Biochemist: The target is a DUF4268 domain-containing protein from Bacillota.

Target sequence: MFFRKKADEEMLKFFWAWFEQNEEWIIATSKTDRMAVVNAVDEKLSPAFACYHVEIEFQLGYNDGHGEFFFFDLNKRALRKDAEKLASLMPAKLQQNWTFIIEH

Starting minibinder: GIFFIPQKIRGNVFVLNEEINEETLPKLVARLNKRLREVGGKDEIEARALRRILKYLFREMEEFGLPPSAIRNFESADKDGESEIIFDPET

Structural biologist: All the structures and outcomes here come from computer prediction, with no binding measured.

Biochemist: What does Arg52Tyr do in the binder's second helix?

Structural biologist: Predicted binding is far weaker. Arg52 forms a salt bridge with the target's Glu57, rests against its Phe72 and hydrogen-bonds to its His104 backbone. With tyrosine, the binder cannot be placed reliably. The rigid ring may fit poorly where a flexible chain lies.

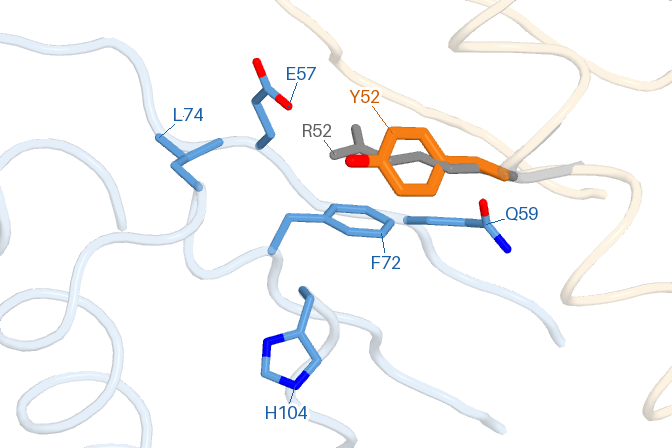
Arg52Tyr near target Glu57, Phe72 and His104, with the old side chain gray, the new one orange and target residues blue. The close-ups each come from a single predicted structure, whose polar contacts are dashed; the text follows the consensus of the predictions, so the two can differ.

Biochemist: And Arg10Trp + Asn17Phe, both in loops?

Structural biologist: That variant comes out far behind in the prediction, again without a trustworthy binding mode. Arg10 pairs with the target's Glu57, while Asn17 only grazes its Arg34. Large aromatics may be awkward beside these charged residues, but either change could be responsible.

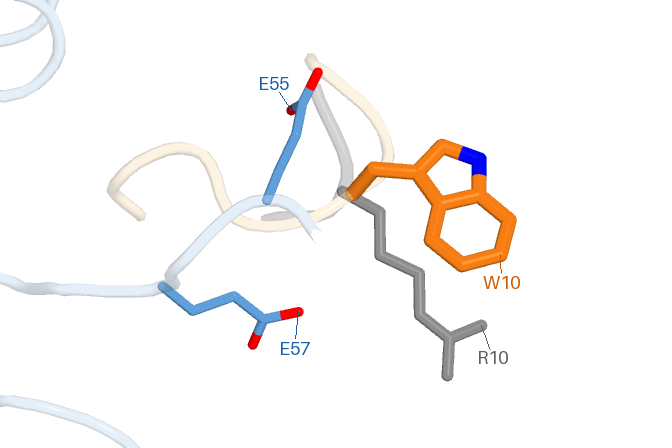
Arg10Trp beside target Glu55 and Glu57.

Biochemist: How does Val15Ala + Asn21Thr fare?

Structural biologist: It is about level by the score, so the parent sequence stays. Alanine at loop position 15 lies against the target's Arg34 as valine does, and neither residue at 21 makes a lasting contact. Binder Pro6 loses touch with target Val38, at no evident cost.

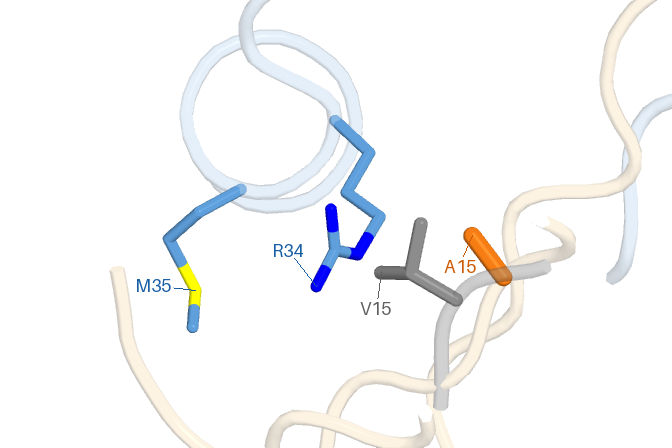
Val15Ala with target Arg34 and Met35.

Biochemist: What about Ile5Phe + Arg59Lys?

Structural biologist: The predicted effect is negative. Ile5, in the binder's first strand, sits against the target's Gln59, whereas phenylalanine merely brushes its Leu60. In the second helix, Arg59 makes a salt bridge to target Glu68 that lysine fails to keep, perhaps because its reach is shorter. Either loss could matter.

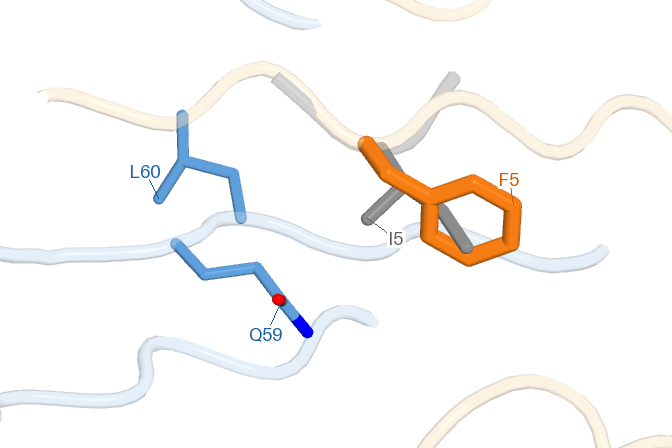
Ile5Phe near target Gln59 and Leu60.

Biochemist: What happens with Phe4Trp + Tyr56Thr?

Structural biologist: Predicted binding is essentially unchanged, and neither change is kept. In the first strand, tryptophan retains Phe4's contacts with target Ser30, Arg34, Leu60 and Tyr62, while the Gly61 contact passes to binder Phe3. In the second helix, threonine trades Tyr56's packing against target Phe70 for a hydrogen bond to target Gln59. Gains and losses may cancel.

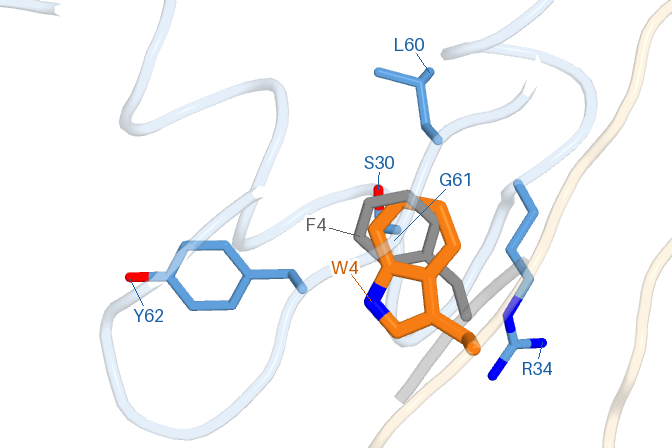
Phe4Trp among target Ser30, Arg34, Leu60, Gly61 and Tyr62.

Biochemist: And Pro6Ile + Phe87Ser?

Structural biologist: This variant is superior by the score and becomes the parent sequence. Pro6, in the first strand, touches the target's Val38 and Leu60. Isoleucine keeps the backbone hydrogen bond to Leu60 and nestles against Arg34, Val37 and Val38 on a target helix. Binder Ile2 and Phe4 also reach target Ile27, and Ile2 gains a backbone bond to target Asp64, though binder Phe3 leaves target Tyr62. Isoleucine suits both a strand and a hydrophobic patch, and position 87 has no stable target contact, so Pro6Ile is the likelier cause, although it is not isolated.

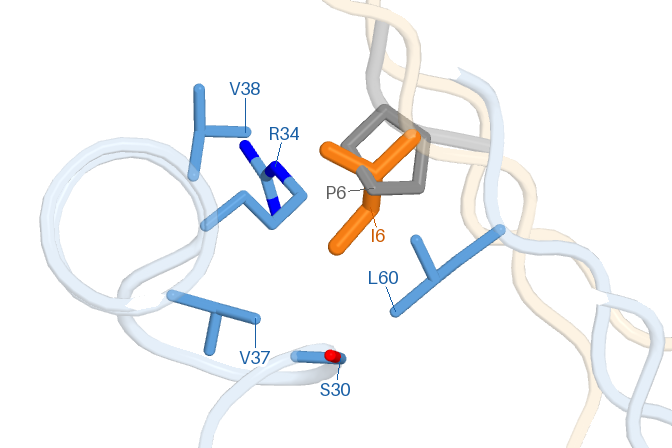
Pro6Ile with target Arg34, Val37, Val38 and Leu60.

Biochemist: Where does Arg10Glu + Arg52Leu land?

Structural biologist: It roughly ties in the prediction, leaving the parent sequence in place. Arg10 now hardly meets the target's Glu55 and Glu57, and glutamate there hydrogen-bonds to Glu57 through its backbone. Leu52 still rests on target Phe72 but gives up the Glu57 salt bridge. That bridge therefore seems dispensable here, unless the change at 10 compensates.

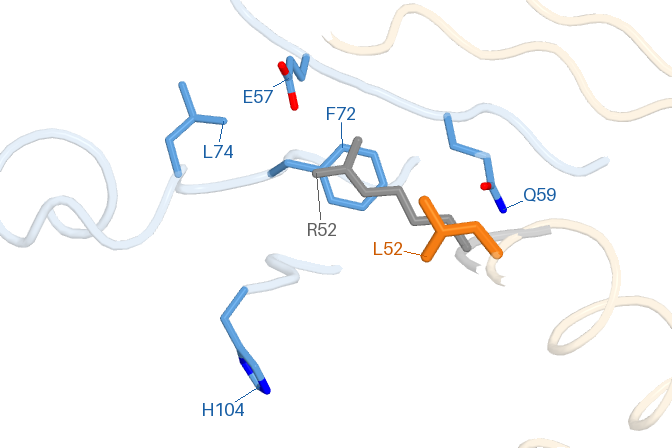
Arg52Leu near target Glu57 and Phe72.

Biochemist: What does Ile2Pro + Ile9Ala give?

Structural biologist: Predicted binding is stronger, and both changes are carried forward. In the opening loop, proline keeps Ile2's contact with target Tyr62 and its backbone bond to target Asp64, but loses target Ile27. Alanine in the first strand touches target Glu57 just as Ile9 does, and binder Tyr56 gains contact with target Glu68. These contacts do not readily explain the gain. Proline may steady the loop, or less bulk may suit position 9.

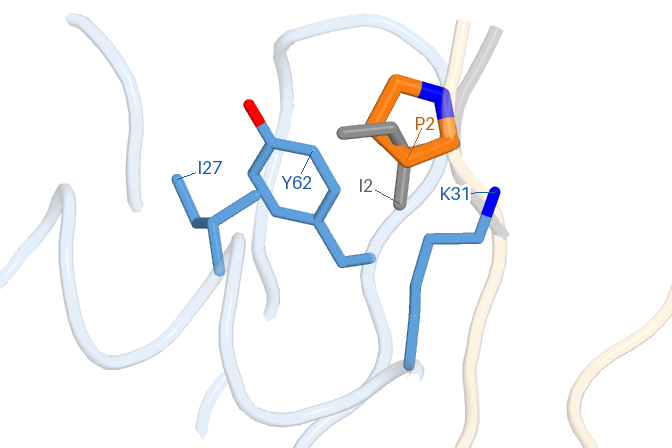
Ile2Pro with target Ile27, Lys31 and Tyr62.

Biochemist: How about Phe4Trp + Arg59Asn?

Structural biologist: It is inferior by the score. Trp4 keeps phenylalanine's contacts with target Ile27, Ser30 and Tyr62 and adds Leu60, though binder Pro2 slips off Tyr62. Asparagine at 59 is short and neutral, and the salt bridge to target Glu68 disappears. Since tryptophan is tolerated in the earlier pairing, I suspect the loss of Arg59.

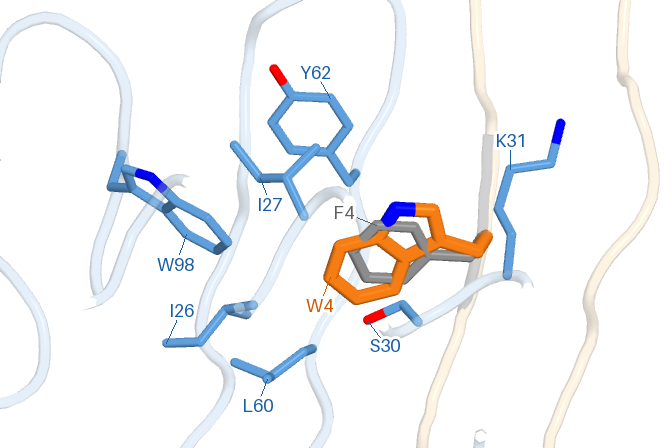
Phe4Trp among target Ile27, Ser30, Leu60 and Tyr62.

Biochemist: And Phe4Leu + Gln7Met?

Structural biologist: The variant comes out behind in the prediction. Leu4 keeps the backbone bond to target Tyr62, but its side chain reaches only Ser30, losing Ile27 and Tyr62. Binder Pro2 also lets go of target Tyr62 and Asp64. Further along the strand, methionine lies against target Gln59 but lacks Gln7's hydrogen bond to it. Both a smaller side chain at 4 and that missing bond could contribute.

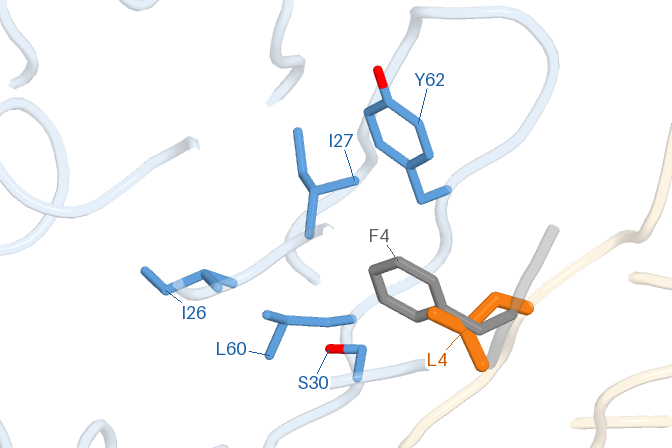
Phe4Leu with target Ile27, Ser30 and Tyr62.

Biochemist: What is the result of Phe3Ser + Phe4Asp?

Structural biologist: The predicted effect is strongly negative. Ser3 replaces packing against the target's Asn63 with a hydrogen bond to it. Asp4 gains a salt bridge to target Arg34 but abandons the packing against Ile27, Ser30 and Tyr62, and binder Pro2 again loses its hold. The new polar contacts seem a poor exchange for two aromatic rings.

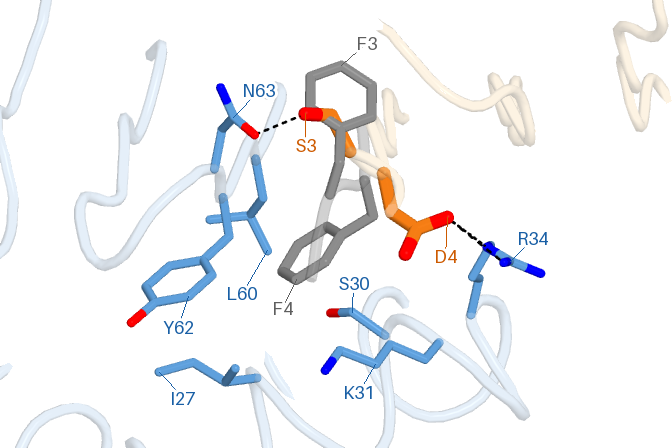
Phe3Ser + Phe4Asp near target Ile27, Ser30, Arg34, Tyr62 and Asn63.

Biochemist: What about Phe4Leu + Arg52Lys?

Structural biologist: By the score, it is far inferior. Leu4 again packs only against target Ser30, binder Pro2 loses target Tyr62 and Asp64, and binder Ile6 loses target Val37. Lys52 stays on target Phe72 without bridging to Glu57, while binder Arg59 gains a bridge to target Glu103. The earlier Leu52 variant holds level without the Glu57 bridge, so its loss alone is an unconvincing explanation. The loosening around position 4 probably contributes.

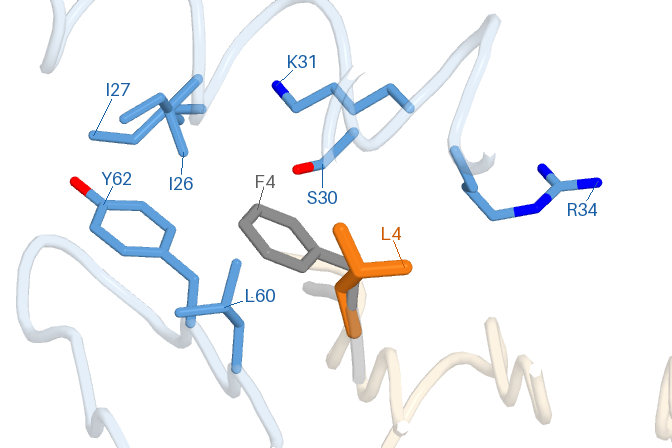
Phe4Leu among target Ile27, Ser30, Arg34 and Tyr62.

Biochemist: How does Ile6Phe + Ala9Val compare?

Structural biologist: Predicted binding is weaker. Phe6 keeps isoleucine's contacts with target Arg34, Val37 and Val38, exchanging Ser30 for Leu60. Val9 touches target Glu57 as alanine does, and binder Tyr56 loses target Glu68. The contacts offer no clear cause, though both changes add bulk to a strand that may have little room.

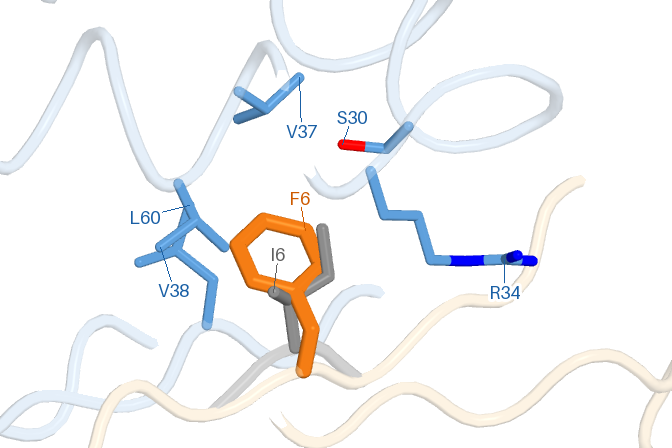
Ile6Phe with target Ser30, Arg34, Val37, Val38 and Leu60.

Biochemist: And Arg10Gly alone?

Structural biologist: It comes out ahead in the prediction and gives the new parent sequence. Arg10 leans on the target's Glu57, whereas glycine hydrogen-bonds to it through the backbone. Binder Pro2 gains target Lys31 and binder Gln7 gains target Phe72, while binder Ala9 eases off Glu57. Binder Glu60 also no longer sits near the like charge of target Glu68. Glutamate at 10 makes a backbone bond too, in a variant that only ties, so glycine's flexibility may be what helps this loop.

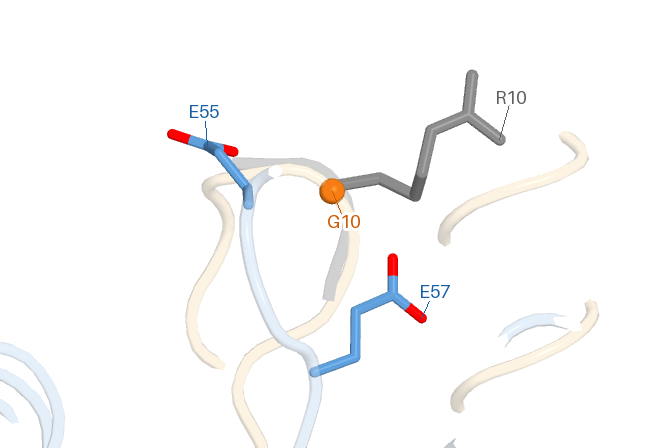
Arg10Gly beside target Glu55 and Glu57.

Biochemist: What does Ala9Met + Glu84Ala do?

Structural biologist: Predicted binding is much weaker. Ala9 scarcely reaches the target, while methionine presses on its Glu57 and Phe72, and binder Gln7 loses Phe72. Loop position 84 has no persistent target contact either way. Crowding at 9 would fit the valine variant too, though an effect of Glu84Ala on the binder itself cannot be excluded.

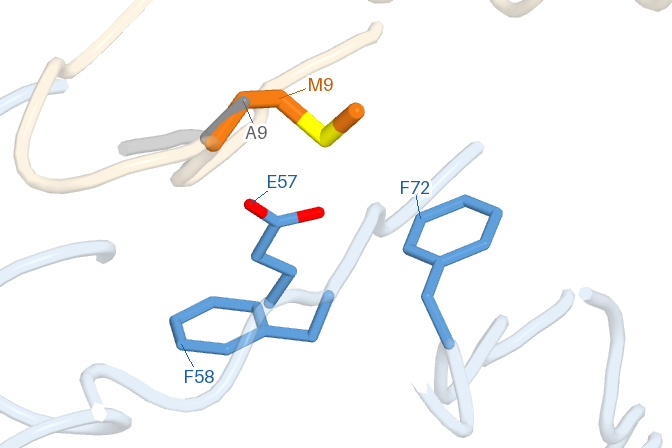
Ala9Met near target Glu57, Phe58 and Phe72.

Biochemist: And Ile5Val + Glu60Gln?

Structural biologist: The predicted effect is positive, and both changes are kept. Val5 lies against the target's Gln59 as isoleucine does, and Gln60, in the second helix, preserves glutamate's hydrogen bond to target Asn63. Binder Pro2 moves from target Lys31 to Ile27, binder Ala9 regains target Glu57, and the backbone of binder Leu16 bonds to target Arg34. Binder Gln7 and Lys8 each lose a contact. Removing a negative charge may suit this acidic target face, but the two changes cannot be separated.

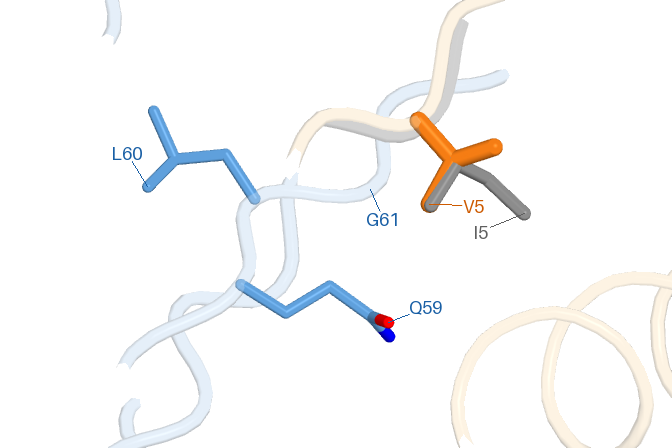
Ile5Val with target Gln59, Leu60 and Gly61.

Biochemist: Which design is best overall?

Structural biologist: The one carrying Ile2Pro + Ile5Val + Pro6Ile + Ile9Ala + Arg10Gly + Glu60Gln + Phe87Ser. It is far superior to the start by the score, and its interface is predicted with confidence.

Final sequence: GPFFVIQKAGGNVFVLNEEINEETLPKLVARLNKRLREVGGKDEIEARALRRILKYLFRQMEEFGLPPSAIRNFESADKDGESEIISDPET

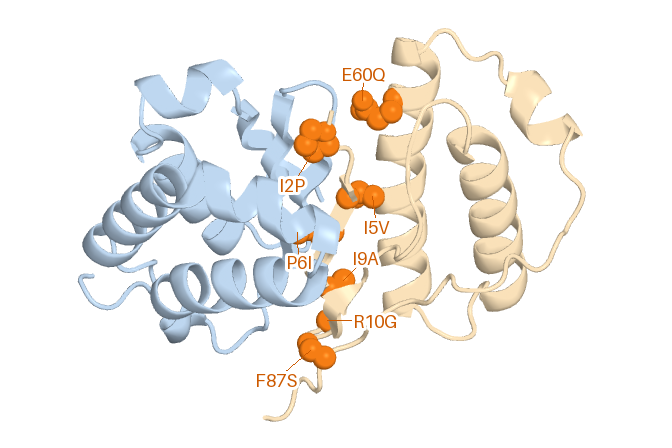
The whole final complex, with the target pale blue, the binder pale orange and the side chains that differ from the start as orange spheres.

Biochemist: So what does this target want from a binder?

Structural biologist: The predictions favor a strand that pairs with the target's own, through backbone bonds from binder positions 4, 6 and 8 to target Tyr62, Leu60 and Phe58. They favor an aromatic at 4 against target Ile27 and Tyr62, and isoleucine at 6 against target Val37 and Val38. Binder Gln7 hydrogen-bonds to target Gln59, and binder Lys8 pairs with target Asp42 and Glu55. Compact residues do best nearby: proline at 2, valine at 5, alanine at 9 and glycine at 10.

The binder's second helix meets an acidic surface, with Arg48 and Arg52 pairing with target Glu57, Lys55 with target Glu103 and Arg59 with target Glu68. Both variants lacking Arg59 fall behind, whereas position 52 can apparently take leucine. Binder Tyr56 covers target Phe70, and neutral Gln60 bonds to target Asn63.

The predictions argue against leucine or aspartate at 4, added bulk at 5, 6, 9 or 10, and tyrosine at 52. Of those warnings, only the one about tyrosine rests on a change made alone.